Researcher: How does an antibody grip a surface where aromatic rings, arginines and acidic side chains lie close together? That is the problem on this bacterial target, a transcription regulator PadR N-terminal domain-containing protein.

Target: MDDQLLSTWEEVFKKGLLSFWILLLLNERESYPFEMRDLIECSSQGTISADANSIYRALNRFEKVGLVSSKLTHSASGPDRRYYMLTTEGLCLLGHFIQRNLLVFQQADIVAHMQSVLEKLEKEGD

Starting antibody Fv: VH: QVQLVQSGAEVKKPGASVKVSCKAFGYTFTDYSIHWVRQAPGQGLEWVGWISTDGSKTNYAQKFQGRVTMTRDTSISTAYMELSRLRSDDTAVYYCARGDPDFLSLDIWGQGTMVTVSS VL: DIQMTQSPSSVSASVGDRVTIACRASESISEYLNWYQQRPGKAPQLLIYAASSLQSGVPSRFSGSGSGTDFTLTINSLQPEDFATYYCQQSYSTPWTFGGGTKLEIK

Modelled complex:
């Protein structure tokens, strides 16, 4: 099996989902780029590994268009830190993205087709 | 243009005090903290302390506790560091620097203020 | 207080060389590690933040790596303007502390 080919496909797929993981995390809590990098890696079970600068650049773009906002918050361990949070407009966009792009994979016929692939793979010799 | 401009060089006698100013230009002063870092002639960099964005909180390195006071005046976008009971080993260039709250780095530095303490 | 140890204290190198500077923290600082360049008679300038992220306007010949306690600044294809002193600095906890510096001199 050519792991290189699968890895290339996965890179493209995962890059397209970084915005989703950022906005999904911010629906649960206010956060900052260093923390978000670690939390997103954990929540995606290691499938998304983005550096803090990439996350910061995405947050900056989202803030400019009103999907997130930020505030300076006292840190117990040192100087003030900027926290980011989801806006109402950001929540709406996230919800529409989920409905249009992710819920399709939960449809019964699509699930059945995916299961069929896995069953065939198992029969072909595992 | 984002920059920090500091007051001019000072010559002081032991036991005196010095107050260095640091004026911010080209950015929203209240969005960033201000740090102070000094450098004795021929030596490395030493962090002196920090003042929060609104001036309500300060933190100083232990060796400066009781001798340094950091303040800021948001109406004129200016931060200050006052060091009292000066001694000859306080001779150094004193820098102010802007604290980036996203990555906790010192991304913009003032030009430095030479403080010379000699009898 | 977190101690930062840089090595070497000085390096003599030629234009075009590859130079590596090490920085070690006395305890884990995750990726809260910054690198600064100071040219003679000038204020320090931020080069690298978050261990490996290039500050805006910094040439791509500079790179940073590391996490935890061991960090490296690398300069590929040294240029005349790179002869300066380099400092690492942790921002994990106060007091913020600097390494002792590495002076890069022309051979």
């Amino acid at each position: 099996m050519d792991d290189q080919l699968l890895s290339t496909w996965e890179e493209v797929f995962k890059k397209g989902l970084l915005s989703f993981w950022i906005l999904l995390l911010l629906n649960e809590r206010e956060s900052y780029p260093f923390e978000m990098r670690d939390l997103i890696e954990c929540s995606s079970q290691g499938t998304i590994s983005a550096d803090a600068n990439s996350i910061y650049r995405a947050l900056n773009r989202f803030e400019k268009v009103g999907l997130v906002s930020s505030k300076l918050t006292h840190s117990a361990s040192g100087p003030d830190r900027r926290y980011y949070m989801l806006t109402t407009e950001g929540l709406c966009l996230l919800g529409h993205f989920i409905q249009r792009n992710l819920l399709v994979f939960q449809q019964a016929d699509i699930v059945a087709h995916m299961q069929s692939v896995l069953e065939k793979l198992e029969k072909e010799g595992d | 243009q984002v920059q920090l401009v500091q007051s001019g060089a000072e010559v002081k006698k032991p036991g005196a005090s010095v107050k260095v100013s640091c004026k911010a230009f080209g950015y929203t002063f209240t969005d960033y903290s201000i740090h102070w870092v000094r450098q004795a002639p021929g030596q490395g960099l030493e962090w002196v302390g920090w003042i929060s964005t609104d001036g309500s909180k300060t933190n100083y390195a232990q060796k400066f506790q009781g001798r340094v006071t950091m303040t800021r005046d948001t109406s004129i976008s200016t931060a200050y560091m006052e060091l009292s009971r000066l001694r000859s080993d306080d001779t150094a260039v004193y820098y102010c620097a802007r604290g980036d709250p996203d990555f906790l780095s010192l991304d913009i530095w003032g030009q430095g203020t030479m403080v010379t303490v000699s009898s | 207080d977190i101690q930062m140890t840089q090595s070497p204290s000085s390096v003599s190198a030629s234009v075009g060389d590859r130079v590596t500077i090490a920085c070690r923290a006395s305890e884990s600082i995750s990726e809260y590690l910054n690198w600064y360049q100071q040219r003679p008679g000038k204020a320090p300038q931020l080069l690298i933040y978050a261990a490996s992220s290039l500050q805006s306007g910094v040439p791509s010949r500079f790179s940073g790596s590391g996490s935890g306690t061991d960090f490296t600044l690398t300069i590929n294809s040294l240029q005349p303007e790179d002869f300066a002193t380099y400092y690492c600095q942790q921002s994990y906890s106060t007091p913020w502390t600097f390494g002792g510096g590495t002076k890069l001199e022309i051979k």

Modeller: It has to cover nonpolar surface without leaving buried charges unpaired. Every structure and effect here comes from a computed prediction, not a measurement. HC and LC mark the antibody's heavy and light chains, each numbered sequentially; other residues are the target's.

Researcher: HC Lys57 rests against His74, and LC Ser53 grazes Asn53. Would HC K57R with LC S53D give a stronger or weaker binder?

Modeller: Neither; predicted binding is comparable, so the start remains our working design. HC Arg57 adds a hydrogen bond to His74 and a salt bridge to Asp80, while LC Asp53 skims Asp51 and Ala52. The new bonds may only repay the cost of shedding water.

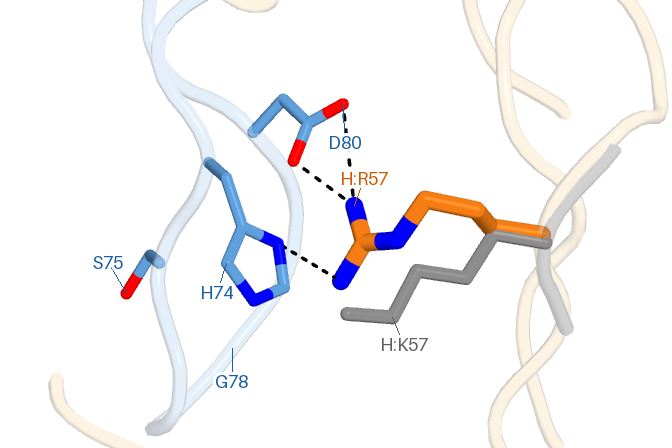
HC K57R near target His74 and Asp80, with the old binder overlaid on the new pose, the old side chain gray, the new orange and the target's residues blue. Here and below, any dashes link polar atoms that lie close in one sampled model; only those that persist from model to model count as bonds in the text.

Researcher: HC Ser52 hardly reaches Asp80. True or false: HC S52H would outperform the working design.

Modeller: False, they are predicted to tie, and serine stays. The histidine meets Asp80 and hydrogen-bonds to it, but HC Thr53 loses contact with Leu72, perhaps cancelling the gain.

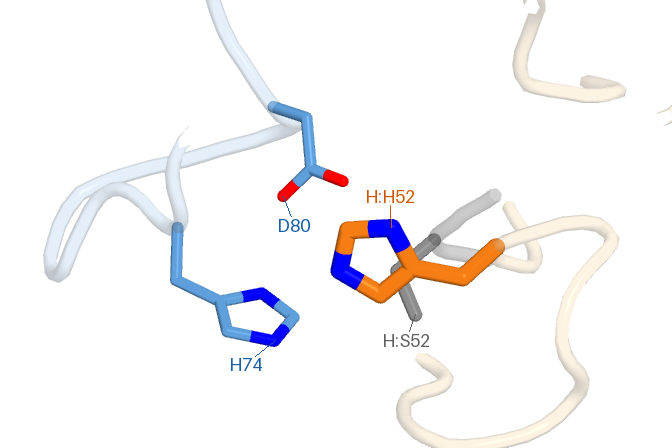
HC S52H beside target His74 and Asp80.

Researcher: I only have budget for improvements. HC Leu104 lies against Arg81. Does HC L104D qualify?

Modeller: It doesn't; predicted binding falls sharply, and the complex cannot be placed reliably. An acid beside arginine sounds attractive, but leucine may be covering the arginine's hydrocarbon stem, which aspartate would do poorly.

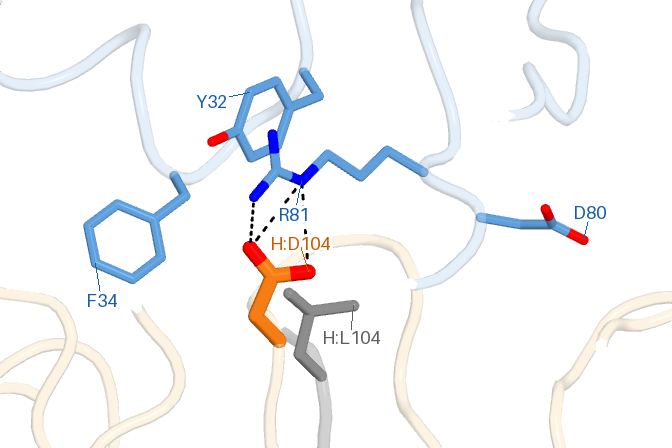
HC L104D with target Phe34, Asp80 and Arg81.

Researcher: HC Pro101 contacts Leu72, Arg81 and Arg82, with a backbone hydrogen bond to the last. HC Phe103 meets Phe34, Ala52 and Tyr56. Stronger or weaker with HC P101R and F103D, plus HC S52N near Asp80?

Modeller: Much weaker in the prediction, with no dependable arrangement. Replacing two nonpolar rings with charges probably disrupts packing, though the three changes cannot be separated.

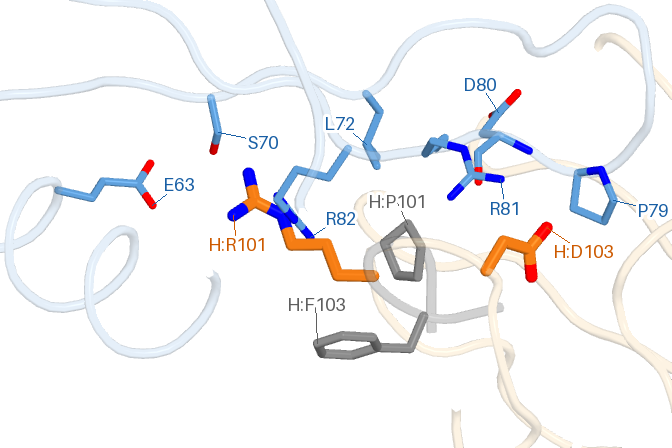
HC P101R and F103D overlaid on the earlier design's pose, with target Leu72, Arg81 and Arg82.

Researcher: LC Ser30 just brushes Arg37. True or false: LC S30L would beat the working design.

Modeller: False, it is expected to underperform. Its placement is too uncertain for contacts to explain why, though leucine may suit this charged neighbourhood poorly.

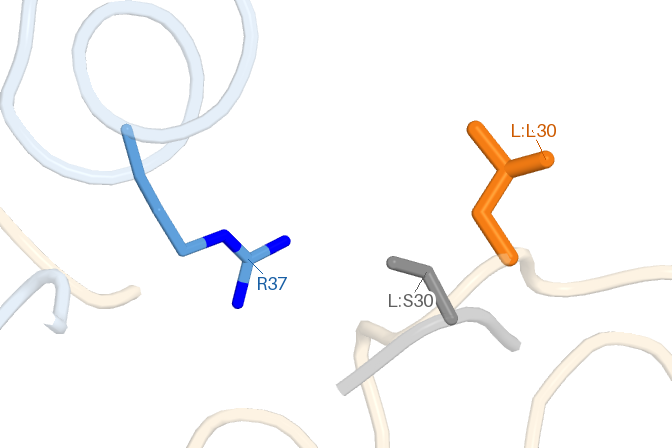
LC S30L beside target Arg37.

Researcher: Does LC S30D, by that same arginine, earn a place in the budget when paired with LC T94N? The threonine lightly touches Ser77, Gly78 and Pro79.

Modeller: It doesn't; modelled binding goes down. No trustworthy structure emerges, and either change could be responsible.

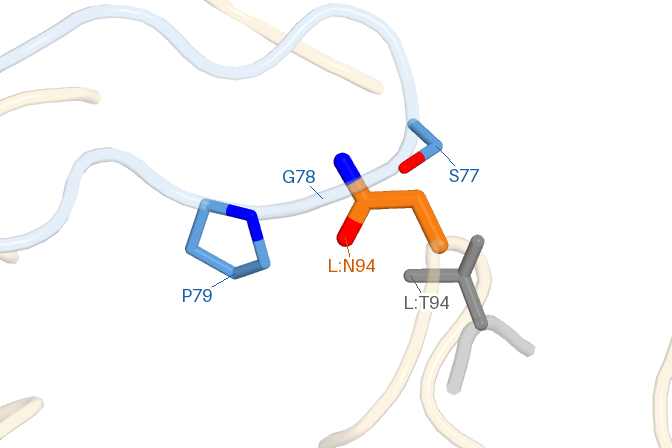
LC T94N near target Ser77, Gly78 and Pro79.

Researcher: LC Trp96 sits against Pro79. If LC W96Y were made, would you call the result stronger or weaker?

Modeller: Stronger, as predicted, and this becomes the working design. Tyrosine still sits against Pro79, so the contacts don't explain the gain. Aromatic faces generally pair well with proline, and this one may simply fit better.

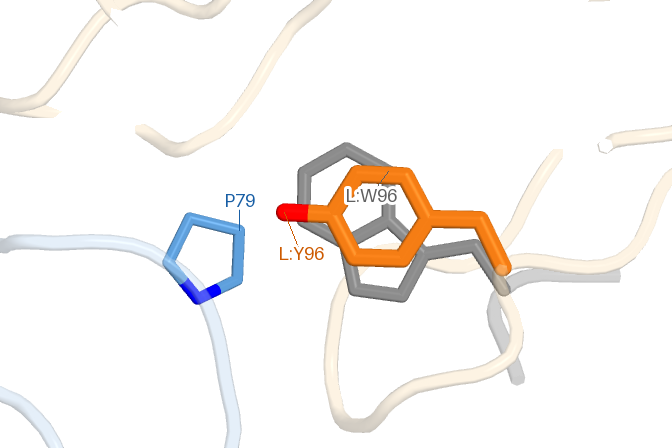
LC W96Y beside target Pro79.

Researcher: Return to HC Pro101, among Leu72, Arg81 and Arg82. True or false: HC P101D alone would improve on that design.

Modeller: False; computed binding is far worse, with no clear docking arrangement. Despite the nearby arginines, proline's shape and rigid backbone probably matter more than a complementary charge.

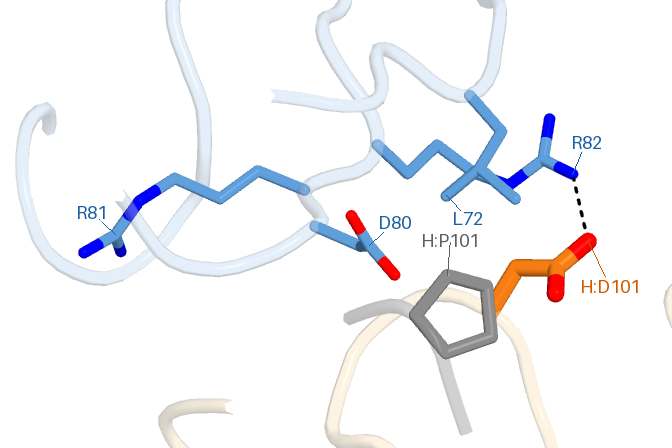
HC P101D with target Leu72, Arg81 and Arg82.

Researcher: HC Asp31 grazes Leu72 and Arg82, while HC Trp50 covers Gly78 and Pro79. Is HC D31E with HC W50P worth funding?

Modeller: No; predicted binding is flat, and neither is kept. HC Glu31 makes a backbone hydrogen bond with Arg82, HC Pro50 has no stable contact, and HC Leu104 now reaches Pro79. Those gains may offset the missing tryptophan.

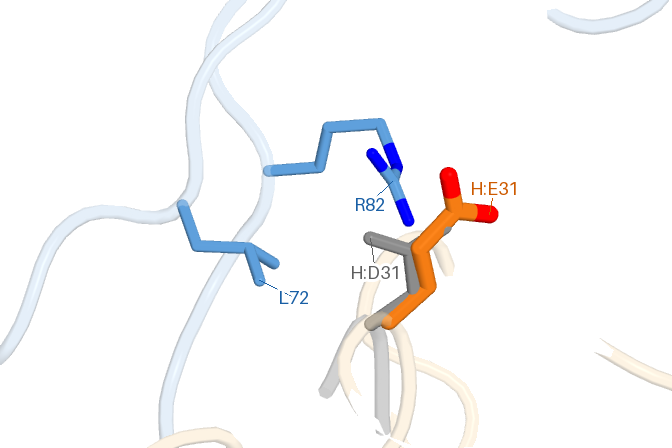
HC D31E near target Leu72 and Arg82.

Researcher: LC Tyr96 leans on Pro79. Stronger or weaker with LC Y96D?

Modeller: Weaker, by prediction. Aspartate keeps no steady hold on the target, which suggests the ring's contact is useful.

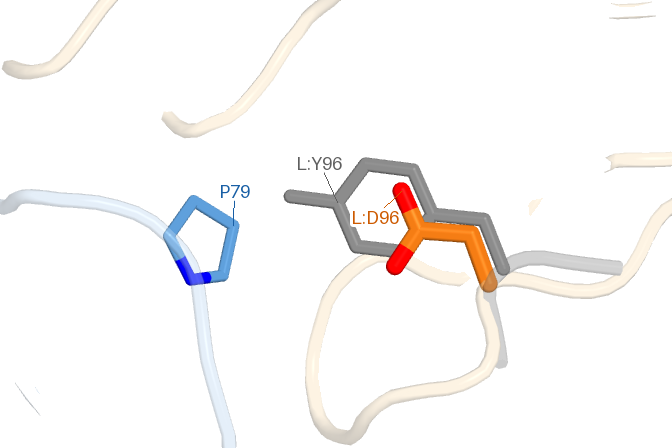
LC Y96D with target Pro79.

Researcher: True or false: LC Y96H, offering Pro79 a different ring, would outperform tyrosine.

Modeller: False, it is predicted to underperform. Histidine still meets Pro79. Elsewhere, HC Thr53 gains a backbone hydrogen bond with Asp80 and HC Ser56 bonds to His74, while HC Phe103 loses Pro33. The cause is unclear, but a smaller, more polar ring may cover proline less well.

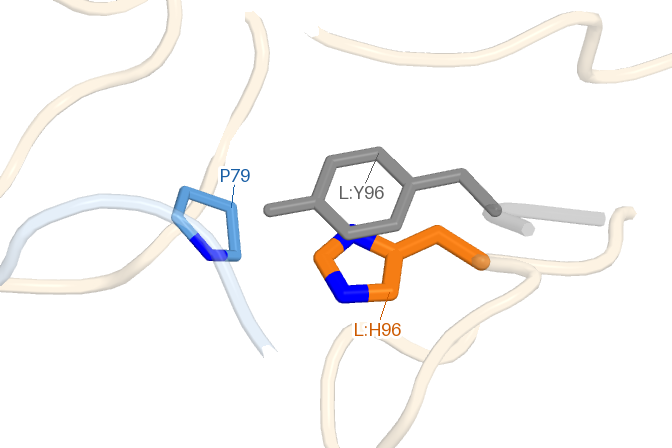
LC Y96H with target Pro79.

Researcher: HC Pro101 and HC Leu104 both touch Arg81, and the proline also holds Leu72 and Arg82. Does HC P101A with HC L104N qualify for my budget?

Modeller: It doesn't; expected binding drops steeply, and the binding geometry is uncertain. Neither change adds charge, so lost packing or loop rigidity is a plausible cause, at either position or both.

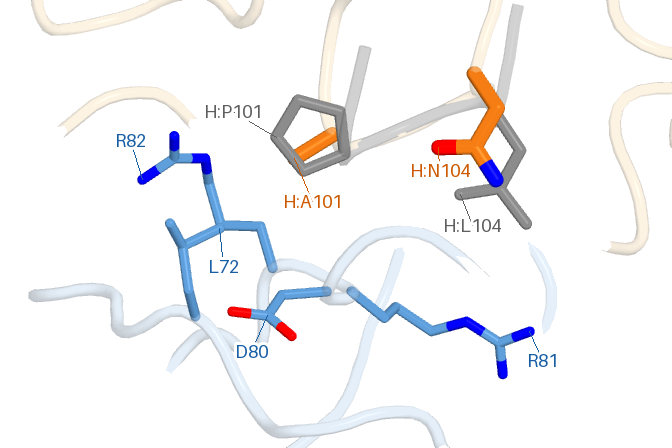
HC P101A and L104N near target Leu72, Arg81 and Arg82.

Researcher: HC Asp102 contacts Tyr56, salt-bridges Arg82 and hydrogen-bonds to Tyr84. HC Lys57 now hydrogen-bonds to His74, as LC Tyr49 does to Asn53. Stronger or weaker with HC K57L, HC D102N and LC Y49F?

Modeller: Stronger in the model, and all three join the working design. HC Leu57 rests on His74 and LC Phe49 on Asn53. HC Asn102 keeps Tyr56 and the Tyr84 bond, while Arg82 pairs with HC Asp31 instead. Less polar side chains may be cheaper to bury, but no single change can take the credit.

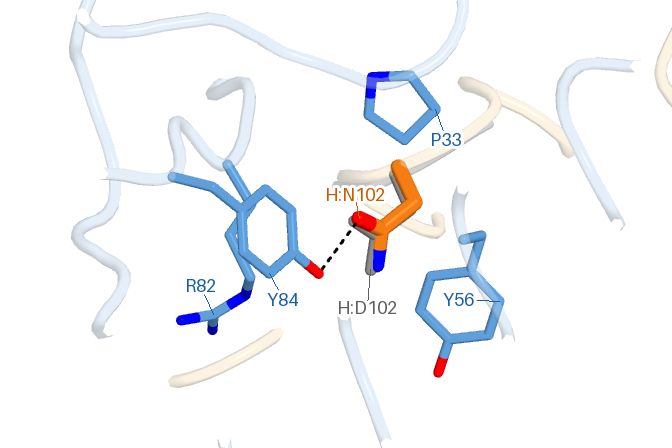
HC D102N among target Tyr56, Arg82 and Tyr84.

Researcher: HC Thr53 touches Leu72 and hydrogen-bonds to Asp80; HC Leu104 still lies on Arg81. True or false: HC T53L with HC L104R would do better.

Modeller: False, predicted binding is weaker. HC Leu53 touches both neighbours but loses the Asp80 hydrogen bonds. HC Arg104 bonds to Ser75 and the Pro79 backbone, yet brings positive charge close to Arg81. Repulsion, the lost bonds or both could outweigh the additions.

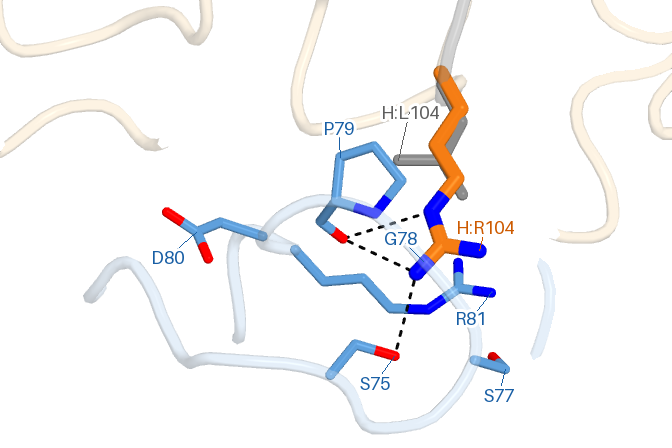
HC L104R with target Ser75, Pro79 and Arg81.

Researcher: Take that threonine by Leu72 and Asp80 again, and LC Ser30 at the fringe of Arg37. Does HC T53H with LC S30D merit the expense?

Modeller: It does; predicted binding rises, and both are kept. HC His53 preserves the packing and the Asp80 hydrogen bonds. LC Asp30 forms a salt bridge with Arg37, although it sits near the like-charged Asp38. The bridge may help, but LC S30D also appears in the weaker design with LC T94N, so its own effect is unresolved.

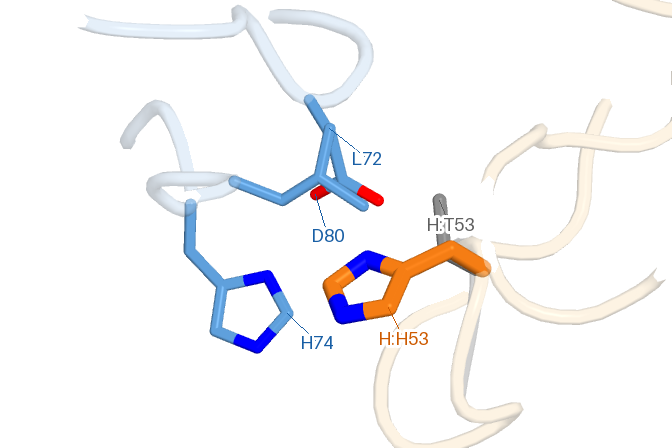
HC T53H near target Leu72, His74 and Asp80.

Researcher: HC Asn102 rests on Tyr56 and hydrogen-bonds to Tyr84. Would HC N102F make the binder stronger or weaker?

Modeller: Far weaker, the prediction says. Phenylalanine contacts Pro33, Tyr56, Arg82 and Tyr84, and its backbone bonds to that of Phe34. But the Tyr84 hydrogen bond disappears, along with the bond from HC His53 to Asp80 and the bridge from LC Asp30 to Arg37. The bulky ring may shift the whole antibody.

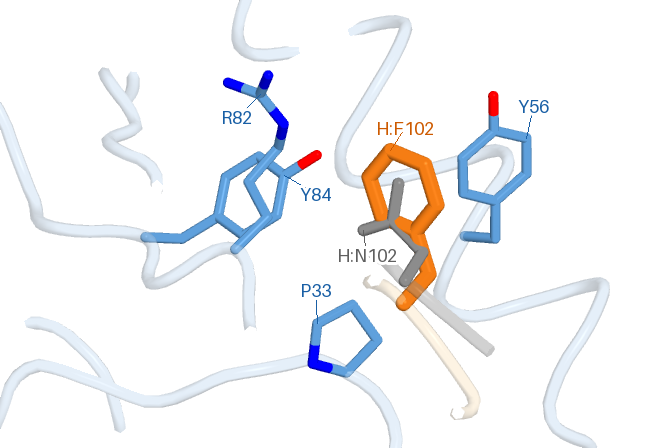
HC N102F among target Pro33, Tyr56, Arg82 and Tyr84.

Researcher: Which design comes out best overall?

Modeller: The one carrying HC T53H, K57L and D102N with LC S30D, Y49F and W96Y. It is predicted to bind far better than the start, with moderate confidence in its interface.

Final design: VH: QVQLVQSGAEVKKPGASVKVSCKAFGYTFTDYSIHWVRQAPGQGLEWVGWISHDGSLTNYAQKFQGRVTMTRDTSISTAYMELSRLRSDDTAVYYCARGDPNFLSLDIWGQGTMVTVSS VL: DIQMTQSPSSVSASVGDRVTIACRASESIDEYLNWYQQRPGKAPQLLIFAASSLQSGVPSRFSGSGSGTDFTLTINSLQPEDFATYYCQQSYSTPYTFGGGTKLEIK

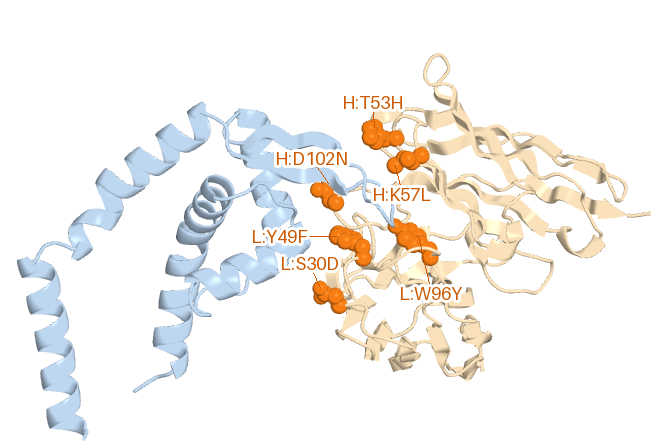
The final complex, with the target pale blue, the binder pale orange and side chains that differ from the start as orange spheres.

Researcher: What does this target want from a binder?

Modeller: The predictions favor a well-preserved third HC binding loop: HC Pro101 against Leu72, Arg81 and Arg82, HC Phe103 against Phe34 and Tyr56, and nonpolar HC Leu104 on Arg81. At HC position 102 they favor a small polar side chain that bonds to Tyr84. Against Pro79, tyrosine leads the residues compared at LC position 96.

Around that core, the favored design pairs HC Asp31 with Arg82, and LC Asp30 and LC Glu31 with Arg37. It hydrogen-bonds to Asp80 through HC His53 and sets nonpolar HC Leu57 and LC Phe49 against His74 and Asn53, though none of these is assessed alone.

The predictions argue against charges in place of that loop's nonpolar residues, a bulky ring at HC position 102, and leucine at LC position 30. Extra contacts alone do not ensure better predicted binding, so check what each change displaces.